The surface this antibody covers has a loop rich in ring-shaped side chains at its centre, helices to one side, and a pair of strands and the end of the chain to the other. It belongs to homologous-pairing protein 2 homolog, and our binder is an Fv. No experiment stands behind what follows: the structures and the binding outcomes are all predictions.

Here is the target: MSKGRAEAAAGAPGILLRYLQEQNRPYSAQDVFGNLQREHGLGKAAVVKALEQLAQQGKIKEKTYGKQKIYFADQRLWGRAG

And here is the starting design: VH: QVQLQESGPGLVKPSETLSLTCTVSGFSVSDYDWHWVRQAPGKGLEWLGVIYPEGIVFYNTPFTSRLTISVDTSKNQFSLKLSSVTAADTAVYYCARAEGNIPDHWGQGTLVTVSS VL: EIVLTQSPDFQSVTPKEKVTITCRASQSVYRALHWYQQKPDQSPKLLIKHASTLESGIPSRFSGSGSGTDFTLTINSLEAEDAATYYCQQTSGRSDTFGQGTKLEIK

The predicted pose of the binder on its target:
Amino acid sequence: MSKGRAEAAAGAPGILLRYLQEQNRPYSAQDVFGNLQREHGLGKAAVVKALEQLAQQGKIKEKTYGKQKIYFADQRLWGRAG
Amino acid sequence: QVQLQESGPGLVKPSETLSLTCTVSGFSVSDYDWHWVRQAPGKGLEWLGVIYPEGIVFYNTPFTSRLTISVDTSKNQFSLKLSSVTAADTAVYYCARAEGNIPDHWGQGTLVTVSS
Amino acid sequence: EIVLTQSPDFQSVTPKEKVTITCRASQSVYRALHWYQQKPDQSPKLLIKHASTLESGIPSRFSGSGSGTDFTLTINSLEAEDAATYYCQQTSGRSDTFGQGTKLEIK
């Protein structure tokens, strides 16, 4: 296993937090994985783990919709209805 | 088996508010994100905005001052209001269901004409 | 705003031929690029999500590729029912945007 892949996985929370803050929009783990798959070398398991870690730390919000969860950076980014 | 049906007036006067409702059957509005997309006659698709089950909304930038999207869980419906309309708002309006931001089920669309 | 520019705007094509449609984004959309088909007087139909993932029920002659700013929809061995307008859509940014559309007609 190359050091580049291991280092990318270790940096996943920072990458995902910046992405969510920059896009200012809710995403599922599958969307984040699909959107970033080729850019940072992150596997889906690493994405799920990092999102859960960020949510547990209170750095992002997590909500359940249907069979999936969505993640977003900050409640102050909500529109007029929310 | 998901069915989405747009309803509302087909004719709206300039400066008034365009109001549409999407009635959803086969799924609960509380379980998905719901989008409005429009298409002016002979033109391409234009995304208007999305509402998530908790009432969280995101609007396309040009519409942030005029657009309101809301949900009524008791009727299993979501709605669009677009204020201060002009002829440029004449379009077929589609409601759509998405699971994770990508619309995968669409209503038939309803034409709304803005005319004096 | 992320602008999506499709090429070509219009193409007249022969059945059985390979057709390629491109979509270029004004900034990286990563792989958050999706393709729709819209036939006259019908609602759009999702074909491909996340650049290359074929939606359930879509014929395998459709495929997608690309990431970042340059994306391609390919129809291998075109069929008559594929006459339609095709749109790319990005969901990476705060607001979704669609390309202007590519209309395919059958010769």

Binder residues carry HC or LC, for heavy or light chain, and residues without a prefix are the target's. Numbering runs sequentially along each chain, with no antibody scheme.

At the start, HC Y52 and HC F58, in CDR-H2, meet the central loop at P26. HC N101, in CDR-H3, hydrogen-bonds to R25 and target D31, while LC D96 forms a salt bridge with R25. CDR-L1 covers the helices around N35.

We begin with HC V50L and LC Y30R, and predicted affinity falls. HC V50 has no lasting contact, but LC Y30 lies against Y19, N35, L36 and E39. Arginine may be a poor substitute for a ring on that partly hydrophobic patch, although the variant cannot be placed reliably enough to tell. We keep the starting design.

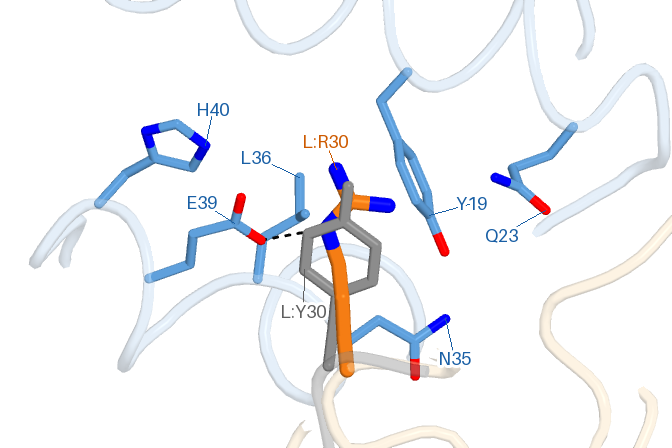
LC Y30R is shown near Y19, N35, L36 and E39, with the old side chain gray, the new one orange and target residues blue. Only one of the repeated predictions is pictured each time, with dashes for its possible hydrogen bonds; only those that persist from model to model count as bonds in the text.

Next come HC E54G and HC I102T, and computed binding improves. In CDR-H2, HC E54 rests on K63 and Y65; in CDR-H3, HC I102 just grazes target D31. Neither replacement keeps a steady contact. Elsewhere, the backbone of HC D31 gains a hydrogen bond to Q68, and HC N101 stops packing against R25. Glycine may let the loop settle differently, but the contacts offer no clear explanation. Both mutations carry forward.

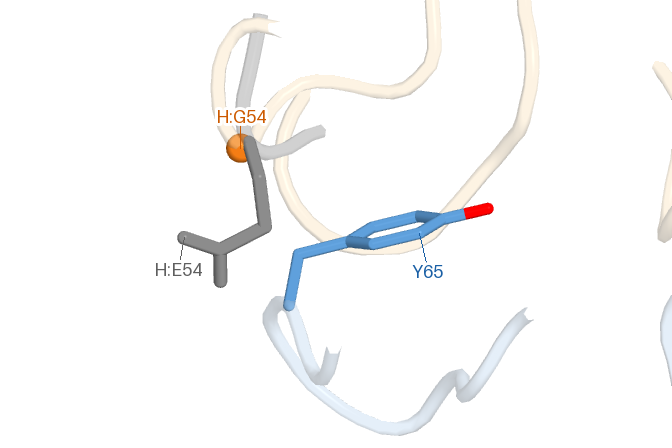
HC E54G is shown beside Y65, with the old binder laid onto the new pose.

After HC Y52S and LC H50T, the modelled interface is plausibly far less stable. In the best design so far, HC Y52 touches P26, Y65 and I70, and LC H50, in CDR-L2, sits against G34 and hydrogen-bonds to N35. The shorter replacements probably cannot span those gaps, though there is no dependable model of the complex to check.

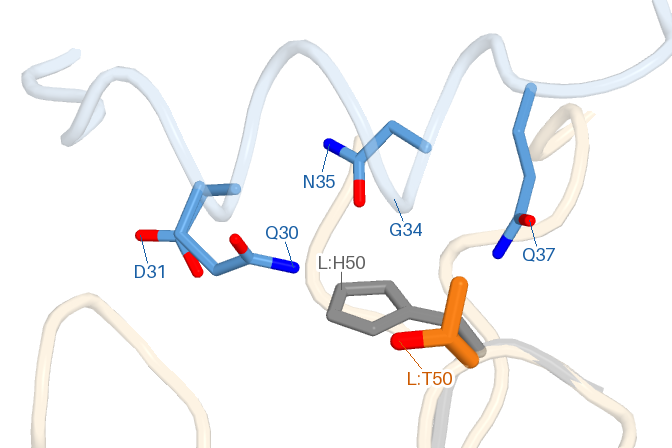
LC H50T is shown near G34 and N35, with the variant laid onto the earlier design's pose.

With HC Y52A and LC Y30F introduced, predicted affinity drops sharply, and the binding position becomes uncertain. Alanine removes the ring that meets P26, while phenylalanine removes only a hydroxyl beside Y19, L36 and E39. That makes the HC mutation the likelier cause, but this trial does not separate them.

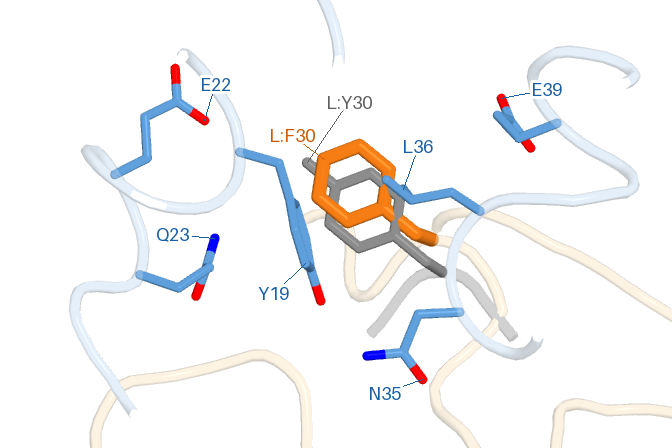
LC Y30F is shown with Y19, L36 and E39.

Now consider HC D31E, HC I56L and HC F58L: computed binding worsens. In CDR-H1, HC D31 contacts K67 and bonds through its backbone to Q68, whereas glutamate only brushes Q68. HC L56 adds K63 and F72 to the existing W78 contact. HC L58 keeps R25 and W78 but loses P26, and HC Y52 loses Y65. The added packing apparently cannot offset the losses.

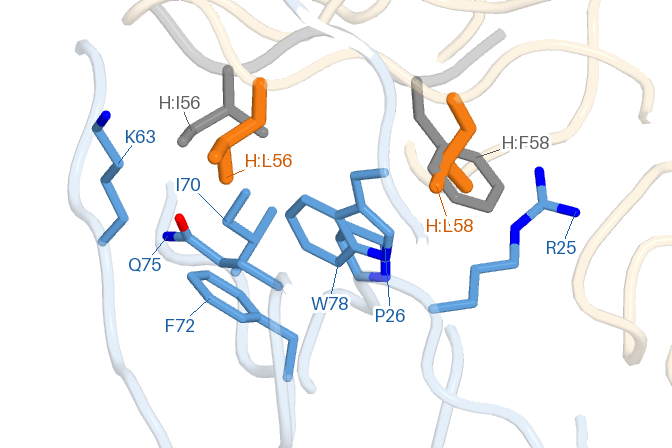
HC I56L and HC F58L are shown among R25, P26, K63, F72 and W78.

The modelled interface after HC G54E and HC F58L is plausibly less stable. The restored glutamate only skims K63, T64 and Y65, where glycine had no steady contact. Leucine retains R25 but gives up P26 and W78, and LC H50 loses its bond to N35. Both trials with this leucine lose P26, which suggests that the flat phenyl ring fits better.

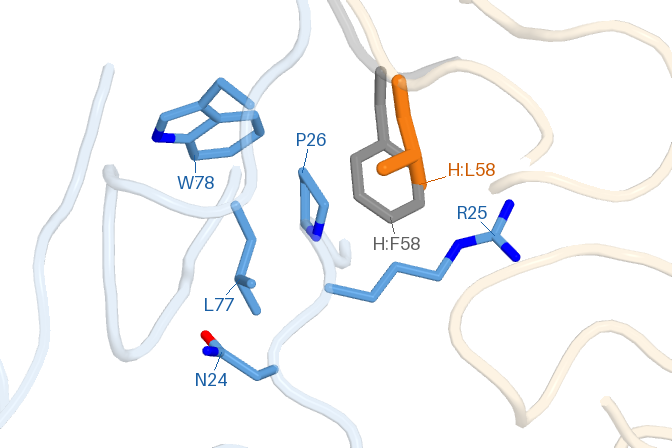
HC F58L is shown beside R25, P26 and W78.

With HC D33V, HC Y52N and HC I56S, predicted affinity falls steeply. HC D33, in CDR-H1, hardly reaches Y65, but the other two residues cover P26, Y65, I70 and W78 between them. Small polar groups would be expected to serve that surface poorly, and no convincing bound arrangement emerges.

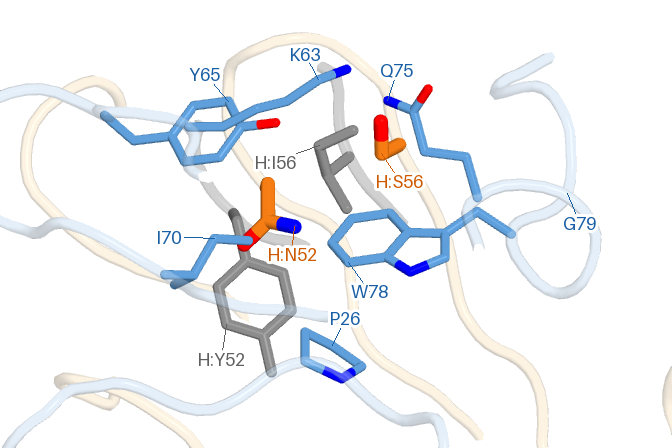
HC Y52N and HC I56S are shown near P26, Y65, I70 and W78.

We turn to HC D33A and HC Y59W, and computed binding improves greatly. Alanine gives up the faint contact with Y65. In CDR-H2, where tyrosine only grazed R80, tryptophan lies along R80, A81 and G82. Framework residue HC T64 also gains packing and a backbone hydrogen bond with R80. The broad indole plausibly gives the target's tail a platform, though removing the aspartate's charge may help too. Both mutations join the best design so far.

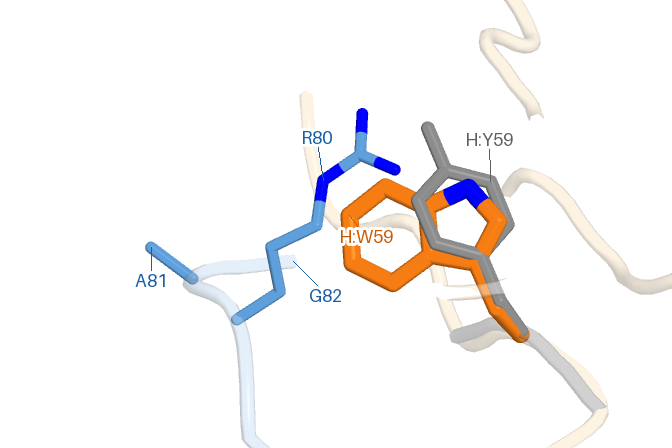
HC Y59W is shown with R80, A81 and G82.

After HC N101K and LC R94F, the interface is predicted to be much less stable. HC N101 hydrogen-bonds to the P26 backbone and to target D31. Lysine loses those bonds and brings a positive charge close to R25, a likely penalty. In CDR-L3, phenylalanine trades the arginine's bond to the W78 backbone for packing on that residue. A new backbone bond from LC T91 to R25 does not appear to compensate.

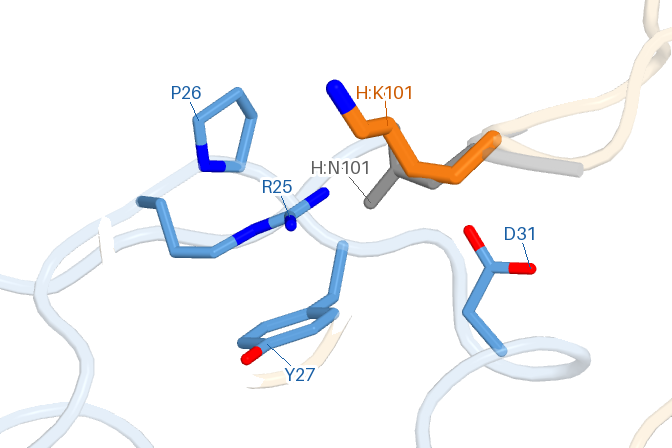
HC N101K is shown among target residues R25, P26, Y27 and D31.

With HC I56N and HC F58Q introduced, expected affinity falls a long way. HC I56 spans K63, I70, W78 and G82, but asparagine keeps only W78. Glutamine merely brushes R25, P26 and W78, where the phenyl ring sat snugly. Contacts farther off, including those of HC T64 and LC H50, also suffer. This patch seems to need hydrophobic partners.

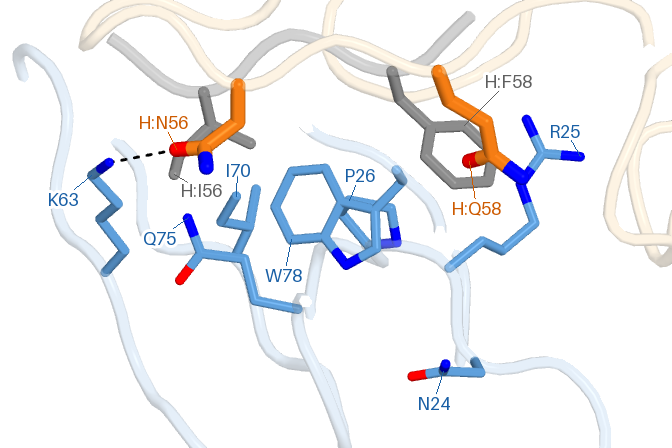
HC I56N and HC F58Q are shown near R25, P26, K63, I70 and W78.

The mutations in this trial are HC P53F, LC S95W and LC D96E, and computed binding improves. In CDR-H2, proline touches only Y65, while phenylalanine also reaches Q68 and I70. In CDR-L3, the longer glutamate keeps the salt bridge and now packs against R25 as well. LC W95 has no steady contact, where serine grazed R25. HC Y52 gains a hydrogen bond to R25, although LC G93 loses one. Better coverage of the strands and a closer fit around R25 could both contribute, and all three mutations carry forward.

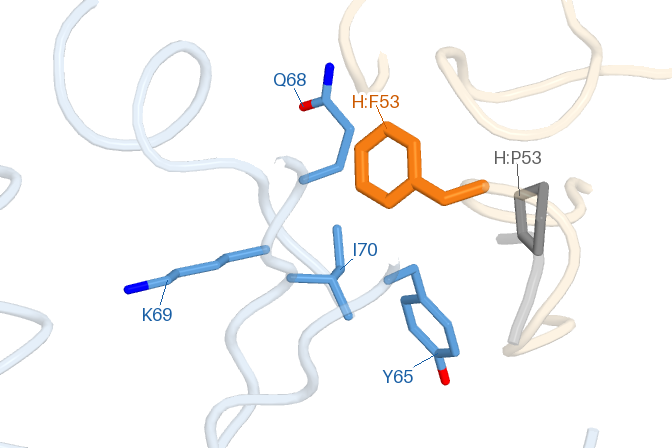
HC P53F is shown beside Y65, Q68, K69 and I70.

The modelled interface after HC S30G, HC Y52L and LC R94L is plausibly far less stable. Glycine loses only a glancing contact between CDR-H1 and Q68. HC L52 still meets P26 and I70, but cannot make the tyrosine's hydrogen bonds to R25 and the P26 backbone. LC L94 exchanges a bond to the L77 backbone for contact with R25 and W78, and some packing on the tail goes. Hydrophobic contact alone seems not to replace those polar links.

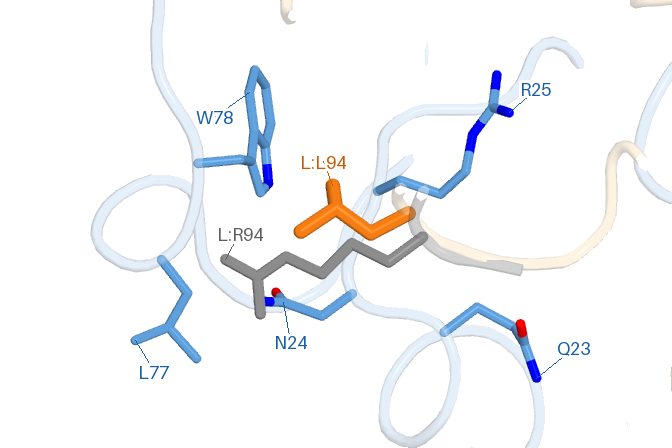
LC R94L is shown near R25, L77 and W78.

With HC G55Y, HC F58E and HC N101M, predicted affinity drops heavily, leaving no trustworthy structure to inspect. Tyrosine adds bulk where glycine just reached Y65. Glutamate puts a charge where a ring met P26 and W78. Methionine lacks the amide that bonds to R25, P26 and target D31. Any of these could be responsible.

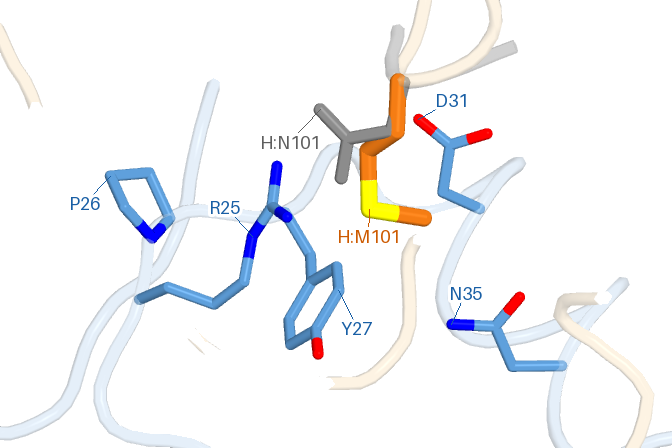
HC N101M is shown among target residues R25, P26, Y27 and D31.

Take HC I56R and LC A32S next: computed binding worsens greatly. HC I56 nestles among K63, Y65, F72 and W78, and LC A32, in CDR-L1, rests on N35. Arginine would bring a positive charge into an aromatic patch beside a lysine, while serine adds just a hydroxyl. That points toward the arginine, but the variant's placement is too uncertain to confirm it.

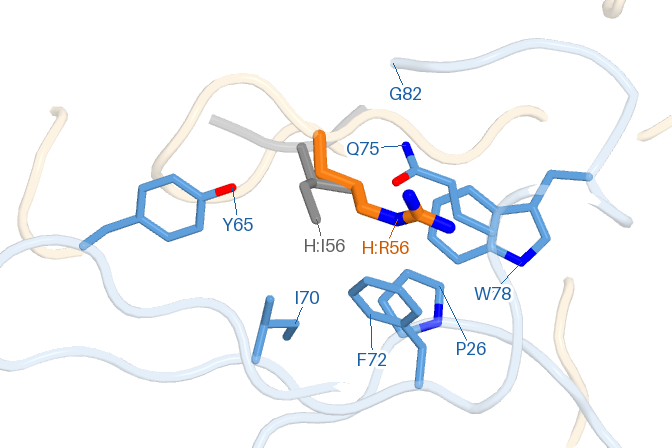
HC I56R is shown near Y65, F72 and W78, with the variant laid onto the earlier design's pose.

After HC N101R and LC S92D, the interface is expected to be far less stable. Arginine reaches Y27 and keeps the backbone bond to target D31, but loses the asparagine's other hydrogen bonds and sets its charge beside R25. In CDR-L3, aspartate preserves the serine's bonds to Y19 and Y27 and adds packing on Y19. Some tail contacts also disappear. As with lysine, repulsion and lost bonds plausibly outweigh the new contacts.

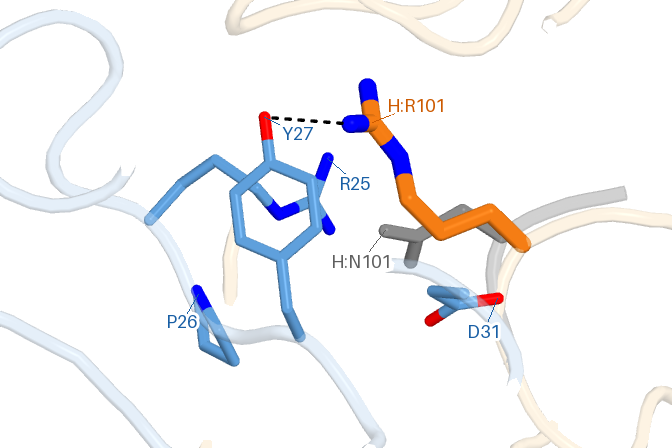
HC N101R is shown with target residues R25, P26, Y27 and D31.

With HC F53P, HC W59Y and LC E96D, each a return to the starting residue, predicted affinity falls. Proline loses Q68 and I70, tyrosine loses A81 and G82, and aspartate keeps the R25 salt bridge without the packing. HC T64 also stops packing against R80. This supports the larger side chains as a group, without singling one out.

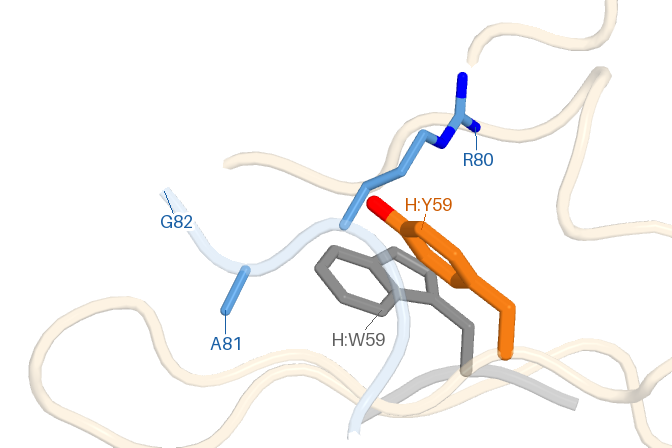
HC W59Y is shown beside R80, A81 and G82.

For HC Y52V and LC A32N, computed binding is much worse, and the complex cannot be modelled with confidence. Valine has neither the reach nor the hydroxyl that tyrosine offers R25 and P26. Asparagine may also crowd N35, where alanine fits closely.

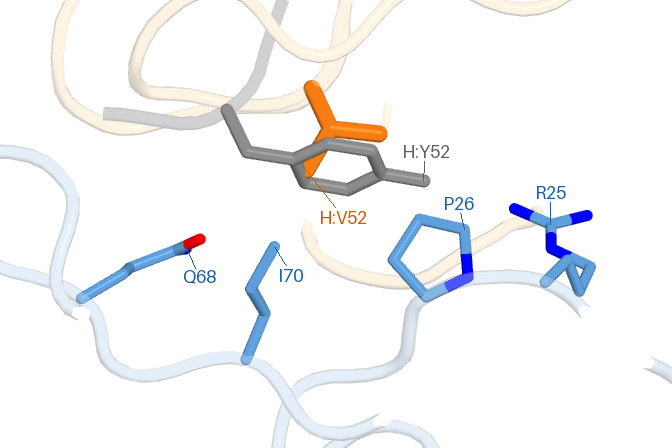
HC Y52V is shown near R25, P26, Q68 and I70.

The modelled interface after HC F58I and LC E96D is plausibly much less stable. Isoleucine holds P26 and W78 but loses R25. Aspartate retains the salt bridge but no longer packs against R25, and HC Y52 loses its bond to that same arginine. Although LC G93 regains a backbone bond there, a looser enclosure of R25 is a reasonable explanation.

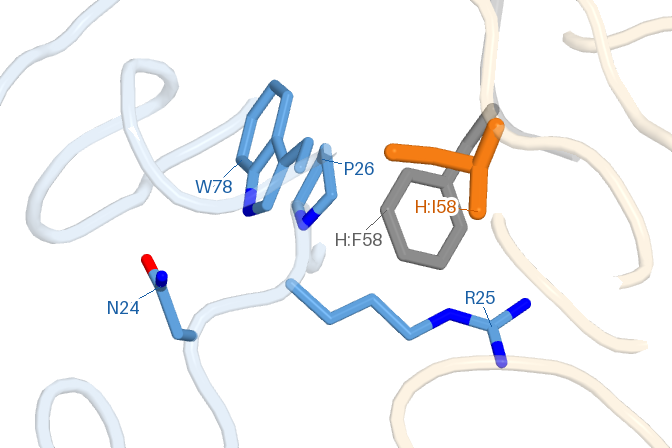
HC F58I is shown with N24, R25, P26 and W78.

The best design overall is therefore the one carrying HC D33A, HC P53F, HC E54G, HC Y59W, HC I102T, LC S95W and LC D96E. It is predicted to bind far better than the start, with a confidently modelled interface.

Here is its sequence: VH: QVQLQESGPGLVKPSETLSLTCTVSGFSVSDYAWHWVRQAPGKGLEWLGVIYFGGIVFWNTPFTSRLTISVDTSKNQFSLKLSSVTAADTAVYYCARAEGNTPDHWGQGTLVTVSS VL: EIVLTQSPDFQSVTPKEKVTITCRASQSVYRALHWYQQKPDQSPKLLIKHASTLESGIPSRFSGSGSGTDFTLTINSLEAEDAATYYCQQTSGRWETFGQGTKLEIK

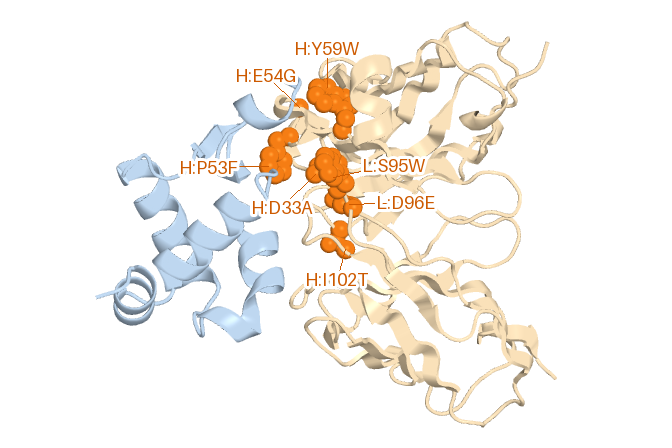
The whole final complex is shown with the target pale blue, the binder pale orange and the side chains that differ from the start as orange spheres.

So what does this target want? The mutations always come in groups, so preferences at single positions are inferences. Around R25 and P26, the predictions favor rings combined with well-placed polar groups: tyrosine at HC 52, phenylalanine at HC 58, a neutral asparagine at HC 101 that also bonds to target D31, and glutamate at LC 96.

Over the strands and W78, they favor phenylalanine at HC 53 and a hydrophobic isoleucine at HC 56, with glycine at HC 54. Along the tail they favor tryptophan at HC 59, and on the helices they support keeping LC Y30, LC A32 and LC H50.

The changes to avoid, on these predictions, are removing the ring at HC 52 or HC 58, putting polar or charged groups at HC 56 or HC 58, and placing a positive charge at HC 101, beside the target's R25.